The target is a DUF2691 domain-containing protein from Sporomusaceae.

Target sequence: MYRGIRFQIPNEYGKFIAGILEPIDCVNFEWRVDFHTEIWKSVNGKLGEELFPDSVIKGADFFDLINSNTYYLIFANIQAYPEGSTSQSRIHKYEDFIASECQIIMLVADSSYVDVYCKEPLLIEKMHENAKSKGFESLKYIDENDSRTGIFV

Starting binder sequence: NLKKKLRIAFRHFKRVFFLAQQEDLSEEEIEEIESEFEYIADVEMDAYLSKNDEDIEDGYEEVKEGIEFLKEFVPGYDDADYENRYPR

The predicted pose of the binder on its target:
């Protein structure tokens, strides 16, 4: 059973969150951004302020932020929860994700290495097709044989 | 700028942690680096949110010690590659 996808993005400014999450109807989720996430807007070709103003962001605002800005990803842990979720569990490993109300986790390490975990199997397939069509490198599925069990970024 | 130094040190810590995760580590070694990550991440958050410069400085030193601890799991780690990875 697939748990998600893994791939690489270029080490450069862009709209990669919008590209990665294109198959996702972002407006329908509440988005949570981990405290240690580092994503910076591009302002006049230089690093500006942080992309996300808060740790909890409404879906419509999240959609606007990722599509209306150019930004640089360093490390990120971004989670999609159903609207109205009251879950406050910390997610440290895959078992925690499965036990939680969280539907999607996007992890970015070192500006280039992306993992996306997703509970819905058909959505995993759509995200894989999207990543392939966008030419993201080293694309593969994540399954239960993955040696990395922690969700740390 | 103490808070900026702290955040940059923690970014370095996260990079070394990511590189360590790519090594062929034993289950015990994986538990060690994950435990260190959880500890240092909490140290950094508490220090960053502190109103006391001494707390921020102490946190910064702990993060630096965490970096050196993790480097032992990454054969041939080179600080120079880190310094050129991200834009300014």
């Amino acid at each position: 059973m697939y748990r998600g996808i893994r791939f690489q993005i270029p080490n450069e400014y862009g709209k990669f969150i919008a590209g990665i999450l294109e198959p996702i109807d972002c407006v329908n989720f509440e988005w949570r951004v981990d405290f240690h996430t580092e994503i910076w807007k591009s302002v006049n070709g230089k690093l500006g302020e942080e992309l996300f103003p808060d740790s909890v962001i409404k879906g419509a605002d999240f959609f606007d932020l990722i599509n209306s800005n150019t930004y640089y990803l360093i490390f990120a842990n971004i989670q999609a929860y159903p609207e109205g979720s009251t879950s406050q569990s910390r997610i440290h490993k895959y078992e925690d994700f499965i036990a939680s109300e969280c539907q999607i986790i996007m992890l970015v390490a070192d500006s280039s290495y992306v993992d996306v975990y997703c509970k819905e199997p058909l959505l995993i397939e759509k995200m894989h097709e999207n990543a392939k069509s966008k030419g993201f490198e080293s694309l593969k599925y994540i399954d239960e044989n993955d040696s990395r069990t922690g969700i740390f970024v | 700028n103490l808070k900026k130094k702290l955040r940059i040190a923690f970014r370095h810590f996260k990079r070394v942690f990511f590189l360590a995760q790519q090594e062929d580590l034993s289950e015990e070694e994986i538990e060690e680096i994950e435990s260190e990550f959880e500890y240092i991440a909490d140290v950094e958050m508490d220090a960053y949110l502190s109103k006391n410069d001494e707390d921020i400085e102490d946190g910064y030193e702990e993060v630096k010690e965490g970096i050196e601890f993790l480097k032992e799991f990454v054969p041939g780690y080179d600080d120079a590659d880190y310094e050129n990875r991200y834009p300014r």

All structures and binding outcomes here come from computational prediction, and none is measured.

## Mutant 1

In the binder's first helix, Arg15 forms a salt bridge with target Asp110, Gln21 grazes target Arg148, and Gln22 has no steady partner. Loop residue Tyr86 lies against target Tyr72 and Ile74 and hydrogen-bonds to Asp110. Does R15K+Q21P+Q22L+Y86F improve predicted binding, or is it a liability?

Neither; it's neutral, and the starting design remains the current lead. Lys15 keeps the salt bridge, and Phe86 keeps the ring packing without the hydrogen bond, so similar chemistry probably does a similar job.

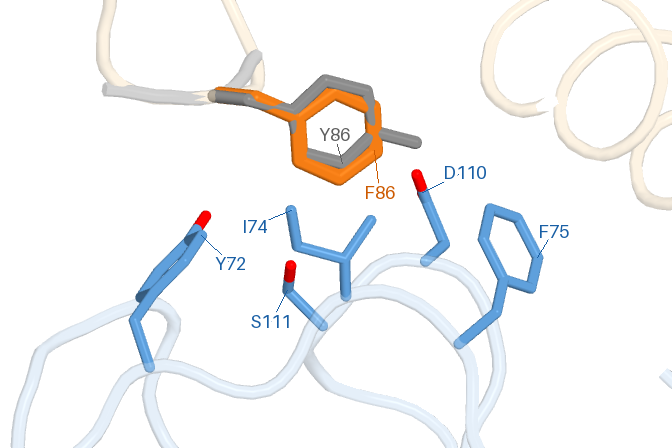
Y86F near target Tyr72, Ile74 and Asp110, with the old side chain gray, the new one orange and target residues blue. Each close-up shows one of several predicted models, with close polar atoms joined by dashes; the text goes by what most predictions agree on, which may be fewer bonds.

## Mutant 2

Binder Ala41, in the second helix, hydrogen-bonds through its backbone to target His36, while Tyr86 covers target Tyr72 and Ile74. Is A41I+Y86R likely to strengthen binding?

No, it probably weakens it. Ile41 keeps the backbone bond, but Arg86 only brushes target Tyr72. A flexible, charged side chain may be a poor cover for this hydrophobic patch.

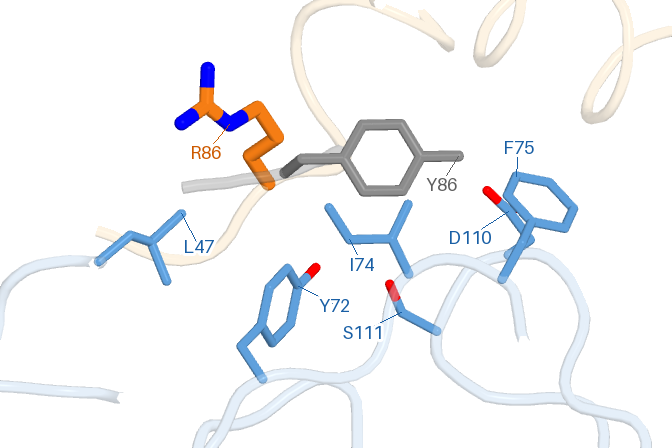
Y86R near target Tyr72, Ile74 and Asp110.

## Mutant 3

Binder Arg11 pairs with target Glu38 and rests on Ile74, and binder Glu34 lies against target Phe152. Can you tell whether R11K+E34D improves or worsens binding?

The prediction is that it worsens it. Both packing contacts survive, but Lys11 makes no salt bridge, suggesting that arginine's reach matters as well as its charge.

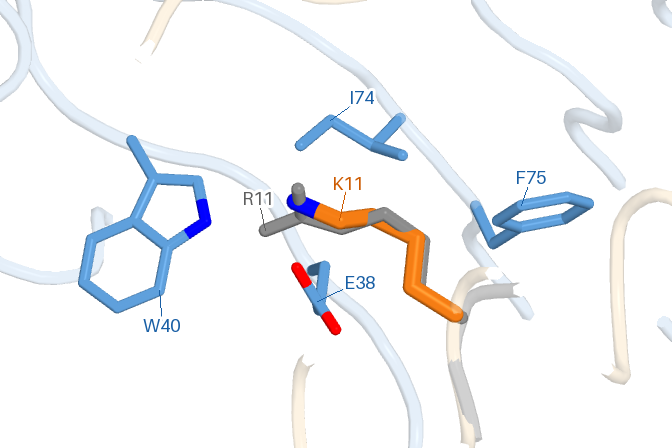
R11K near target Glu38 and Ile74.

## Mutant 4

Binder Gln22 has no regular contact, and Glu34 touches target Phe152. Which way does Q22N+E34V shift predicted affinity?

Neither way, so the current lead stays. Val34 moves to target Ile151, and binder Phe17 trades Phe152 for target Ile151 and Val153. These new hydrophobic contacts may offset the packing lost around Phe152.

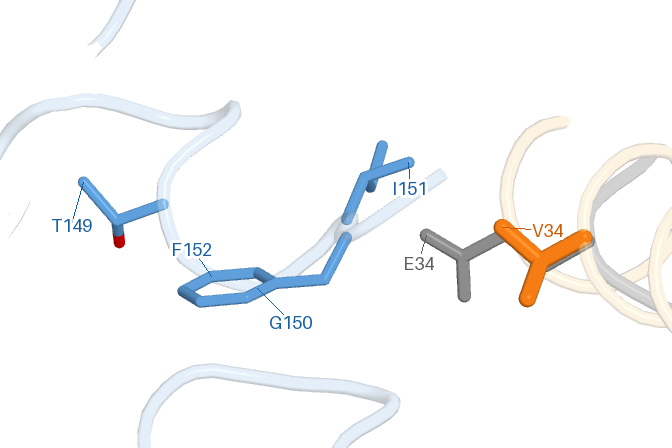
E34V near target Ile151 and Phe152.

## Mutant 5

Binder Arg15 bridges to target Asp110, and Met45, in the second helix, packs against target Phe35 and His36. Does R15Y+M45E help binding, or is it a liability?

It improves predicted binding and becomes the current lead. Tyr15 rests on Asp110 without a salt bridge, and Glu45 touches only Phe35. The contacts offer no clear explanation, and neither change can be credited alone.

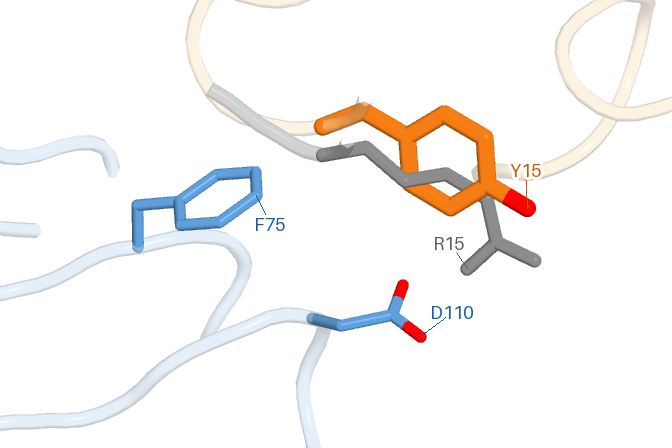
R15Y near target Phe75 and Asp110.

## Mutant 6

In the first helix, binder Arg7 hydrogen-bonds to the backbone of target Phe35, and Phe18 sits on target Ala109, Asp110 and Tyr113. Is R7G+F18R likely to strengthen binding?

No, it is predicted to weaken it greatly. Gly7 loses contact, while Arg18 keeps the same neighbors and adds a bond to the backbone of target Phe152. Glycine may loosen the helix, and a charge may fit poorly where a ring sat.

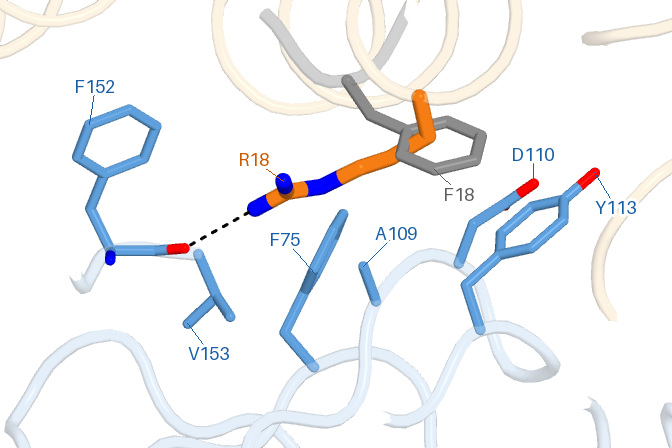
F18R near target Ala109, Asp110, Tyr113 and Phe152.

## Mutant 7

Binder Arg7 bonds to target Phe35, which Tyr48 also touches from the second helix. Binder Glu34 meets target Phe152, and Tyr86 bonds to target Asp110. Does R7L+E34D+Y48M+Y86F improve or worsen binding?

It worsens predicted binding. Leu7 shifts to target Glu38 and Trp40, and the other three still pack against their partners. The hydrogen bonds lost at 7 and 86 may contribute, although Y86F was tolerated in mutant 1.

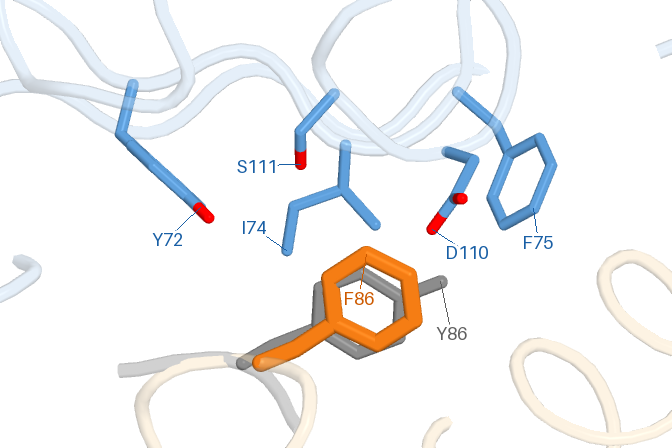
Y86F near target Ile74, Phe75 and Asp110.

## Mutant 8

Binder Lys14, in the first helix, bonds to the backbone of target His36 and leans on Phe75. Terminal Arg88 skims target Leu47. In which direction does K14V+R88I move affinity?

Neither; affinity is likely unchanged, and the changes are dropped. Val14 packs against target Phe75 and Val153, and Ile88 against target Trp40 and Leu47, perhaps compensating for the missing hydrogen bond.

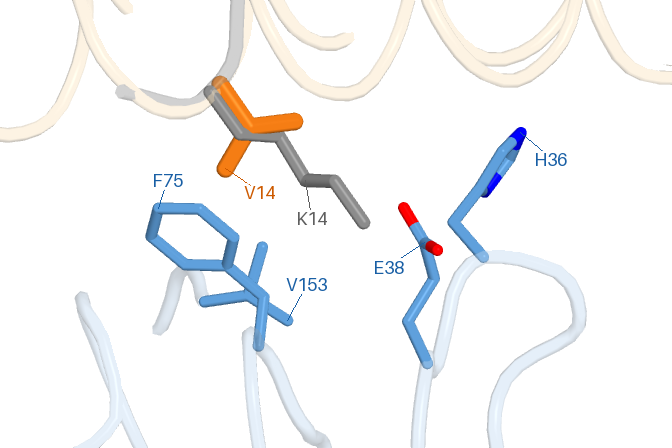
K14V near target His36, Phe75 and Val153.

## Mutant 9

In the second helix, binder Phe37 covers target Phe152 and Val153, and Leu49 meets target Phe35. Does F37D+L49Q improve binding, or is it a liability?

It's a predicted liability. Both new residues make only glancing contact, probably because polar side chains suit these hydrophobic surfaces poorly.

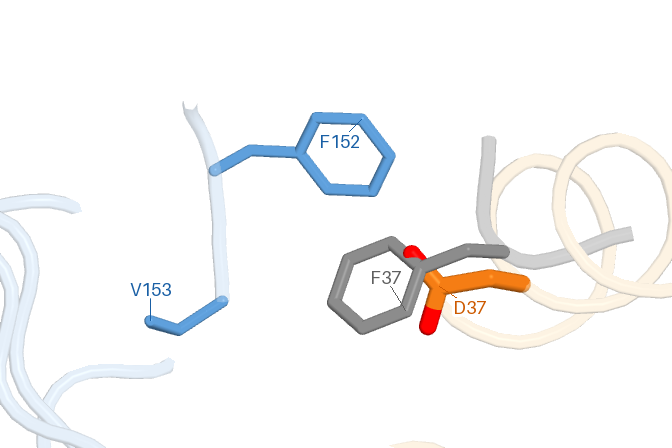
F37D near target Phe152 and Val153.

## Mutant 10

Binder Arg7 and Tyr48 contact target Phe35, Phe10 rests on target His36, and binder Glu38 lies against target His92 and Phe152. Is R7E+F10L+E38D+Y48T likely to strengthen binding?

No, it probably weakens it severely. Glu7 turns to target Trp40, Leu10 moves to Phe35, and Thr48 loses contact. Asp38 leaves Phe152 and bonds to target Arg90 and His92, but these polar gains apparently cannot replace the lost ring packing and backbone bonds around Phe35 and His36.

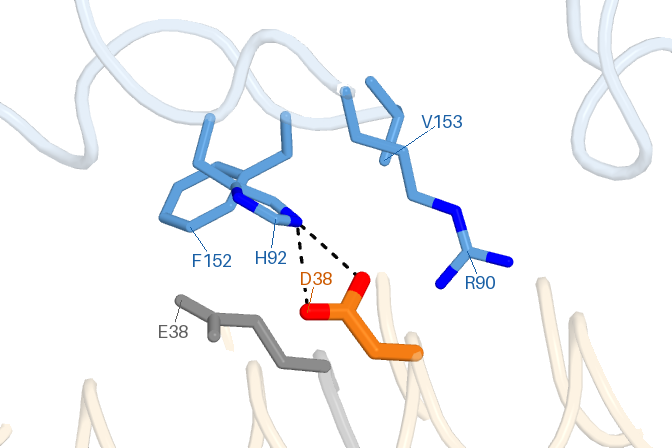
E38D near target Arg90, His92 and Phe152.

## Mutant 11

Binder Tyr15 rests on target Asp110, and Glu34 on target Phe152. Can you tell whether Y15I+E34K improves or worsens binding?

It is expected to worsen it. Ile15 adds target Phe75, while Lys34 moves to target Ile151 and binder Phe17 and Phe37 leave Phe152. Mutant 4 tolerated a similar shift, so the cause may instead be the lost tyrosine or a positive charge near target Lys93.

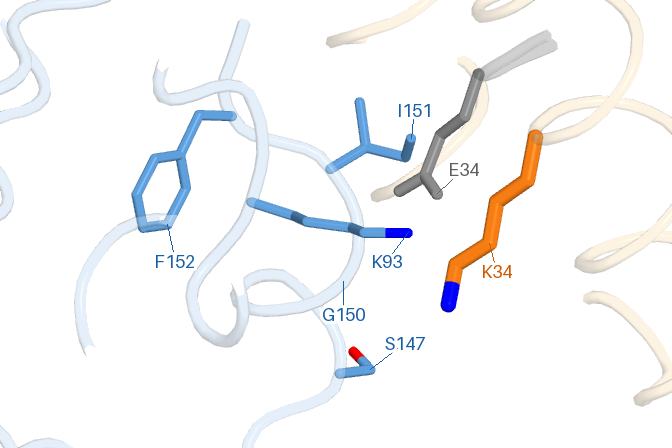
E34K near target Lys93, Ile151 and Phe152.

## Mutant 12

Binder Lys14 contacts target His36 and Phe75, beside Tyr15 on target Asp110. Which way does K14A+Y15K shift affinity?

Downward; affinity likely drops. Ala14 keeps only Phe75, and Lys15 restores a salt bridge to Asp110. That bridge seemingly fails to make up for losing the ring at 15 and most of the side chain at 14.

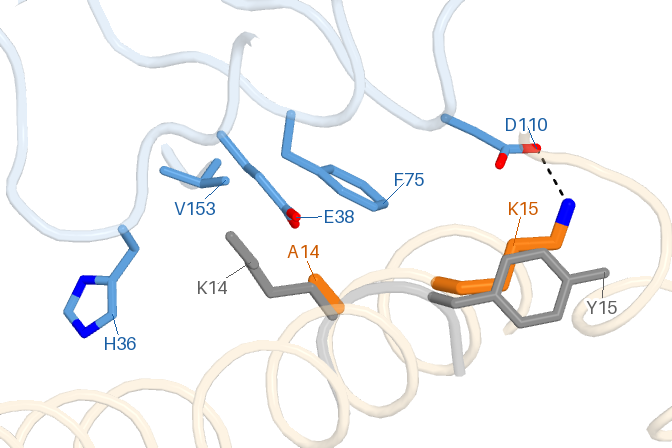
K14A+Y15K near target His36, Phe75 and Asp110.

## Mutant 13

Binder Lys14 contacts target His36 and Phe75, and binder Glu38 meets target His92 and Phe152. In the tail, Pro87 rests on target Leu47 and Tyr72, and Arg88 grazes Leu47. Does K14Q+E38L+P87I+R88Q improve binding, or is it a liability?

It improves predicted binding, and this mutant becomes the current lead. Gln14 keeps Phe75 and bonds to the backbone of target Val153, while Leu38 offers the same two rings an uncharged surface. Ile87 packs against target Glu12, Tyr13 and Tyr72 and gains a backbone hydrogen bond to Tyr72, possibly using the amide hydrogen that proline lacks. Gln88 stays peripheral. Any of the first three could contribute.

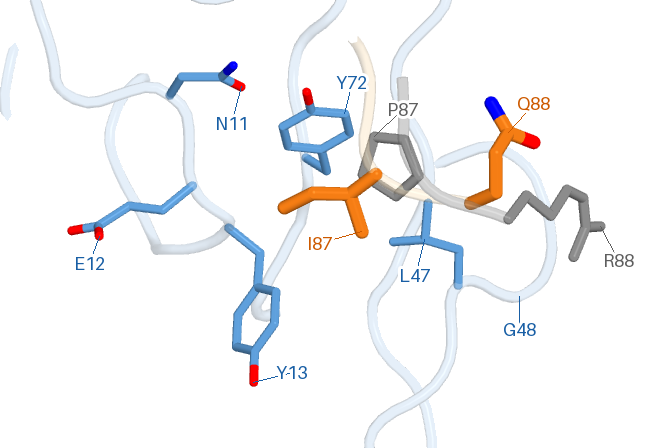
P87I+R88Q near target Glu12, Tyr13, Leu47 and Tyr72.

## Mutant 14

Binder Arg11 pairs with target Glu38, Phe18 covers target Ala109, Asp110 and Tyr113, Phe37 covers target Phe152 and Val153, and Ala41 bonds to target His36. Is R11Y+F18L+F37W+A41E likely to strengthen binding?

No, the predicted loss is large. Tyr11 has no salt bridge, Leu18 misses Tyr113, and Trp37 leaves Phe152. Glu41 pairs with target Arg90 but approaches the like-charged Asp34 of the target. Disturbing several anchors together probably explains the drop.

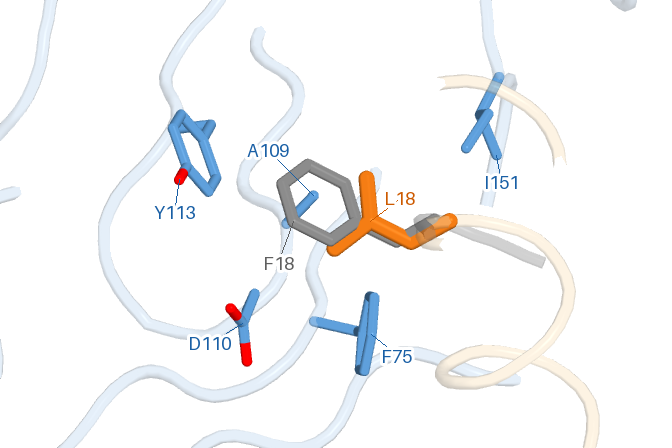
F18L near target Ala109, Asp110 and Tyr113.

## Mutant 15

Binder Arg11 bridges to target Glu38, Gln14 bonds to target Val153, Phe37 covers target Phe152 and Val153, and Gln88 skims target Leu47. Does R11V+Q14M+F37V+Q88E improve or worsen binding?

It worsens it in the prediction. Val11 and Met14 still touch target Phe75 but lose their polar bonds, Val37 reaches only Phe152, and Glu88 remains marginal. Packing alone seems insufficient to replace what is lost.

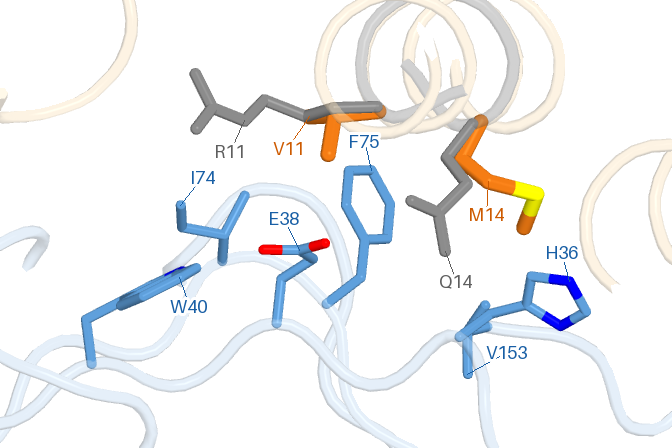
R11V+Q14M near target Glu38, Phe75 and Val153.

## Mutant 16

Binder Arg7 now pairs with target Glu50, Phe17 and Leu38 pack against target Phe152, and Ala41 bonds to target His36. In which direction does R7M+F17Y+L38Q+A41Q shift affinity?

Sharply downward, according to the prediction. Met7 only brushes target Phe35, Tyr17 moves to target Gly150, Gln38 grazes target Val153, and Gln41 turns to target His92. Added polarity may disrupt the hydrophobic cluster around Phe152, on top of the lost salt bridge.

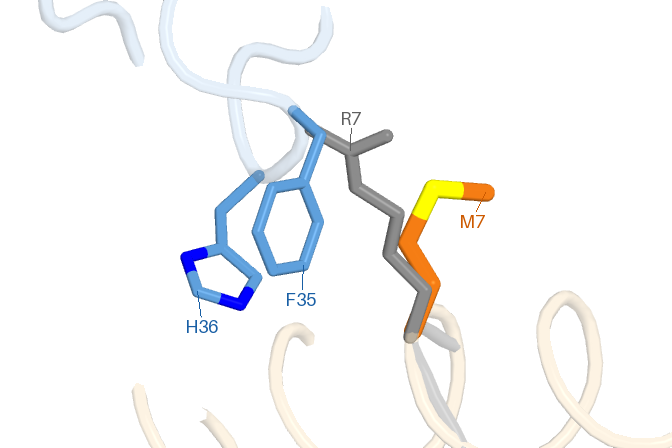
R7M near target Phe35 and His36, with the old binder laid onto the new pose.

## Mutant 17

Binder Arg7 and Arg85 form salt bridges with target Glu50 and Asp110, respectively. Binder Glu44 bonds to target His36, and Tyr48 rests on target Phe35. Does R7I+E44W+Y48W+R85Y improve binding, or is it a liability?

It's a liability in the prediction. Ile7 packs against target Glu38 and Trp40, and Trp44 against Phe35 and His36, but Trp48 hardly reaches Phe35. Tyr85 keeps a hydrogen bond to Asp110. The extra bulk apparently does not repay the loss of both salt bridges.

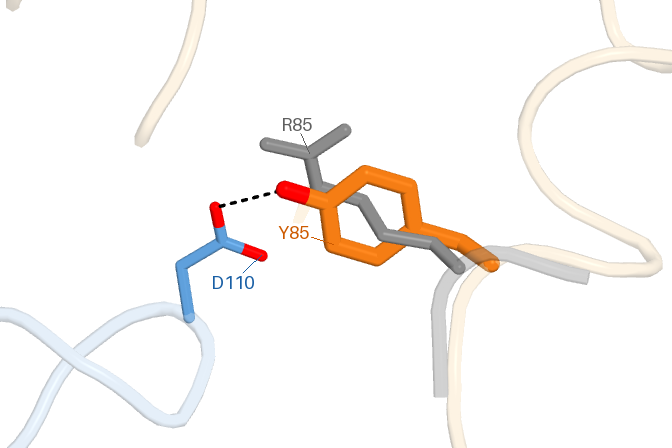
R85Y near target Asp110.

## What the predictions favor

The best design is mutant 13, which carries K14Q+R15Y+E38L+M45E+P87I+R88Q relative to the start. It is predicted to bind far better, with a confidently modelled interface.

Final binder sequence: NLKKKLRIAFRHFQYVFFLAQQEDLSEEEIEEIESEFLYIADVEEDAYLSKNDEDIEDGYEEVKEGIEFLKEFVPGYDDADYENRYIQ

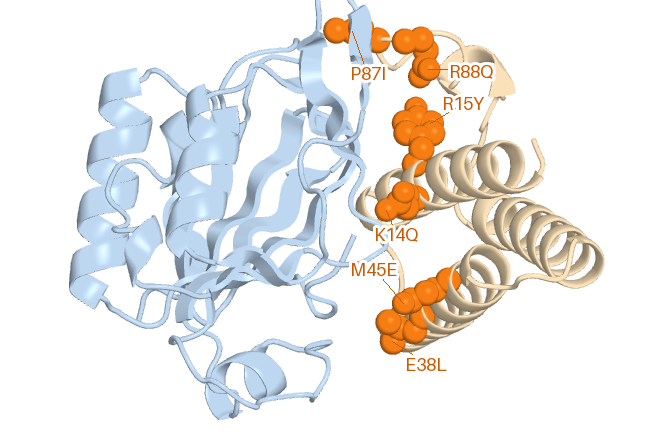
The final complex, with the target pale blue, the binder pale orange and side chains that differ from the start as orange spheres.

Every mutant combines changes, so preferences at single positions are inferences. The predictions favor hydrophobic cover for the target's exposed rings: binder Phe17, Phe37 and Leu38 around target Phe152, Phe18 on target Ala109 and Tyr113, Phe10 on target His36, and Tyr48 and Leu49 on target Phe35. In the tail, they favor an aromatic residue at 86 and isoleucine at 87 beside target Tyr72.

The favored polar contacts are binder Arg7, Arg11 and Arg85 with target Glu50, Glu38 and Asp110, respectively, along with binder Gln14 to the backbone of target Val153, Glu34 to target Lys93, and Glu44 to target His36. Binder position 15 does best in designs with tyrosine and need not be charged.

The predictions argue against replacing binder Arg7, Arg11, Phe18, Phe37 or Tyr48, enlarging Ala41, or trading hydrophobic cover for extra polar bonds.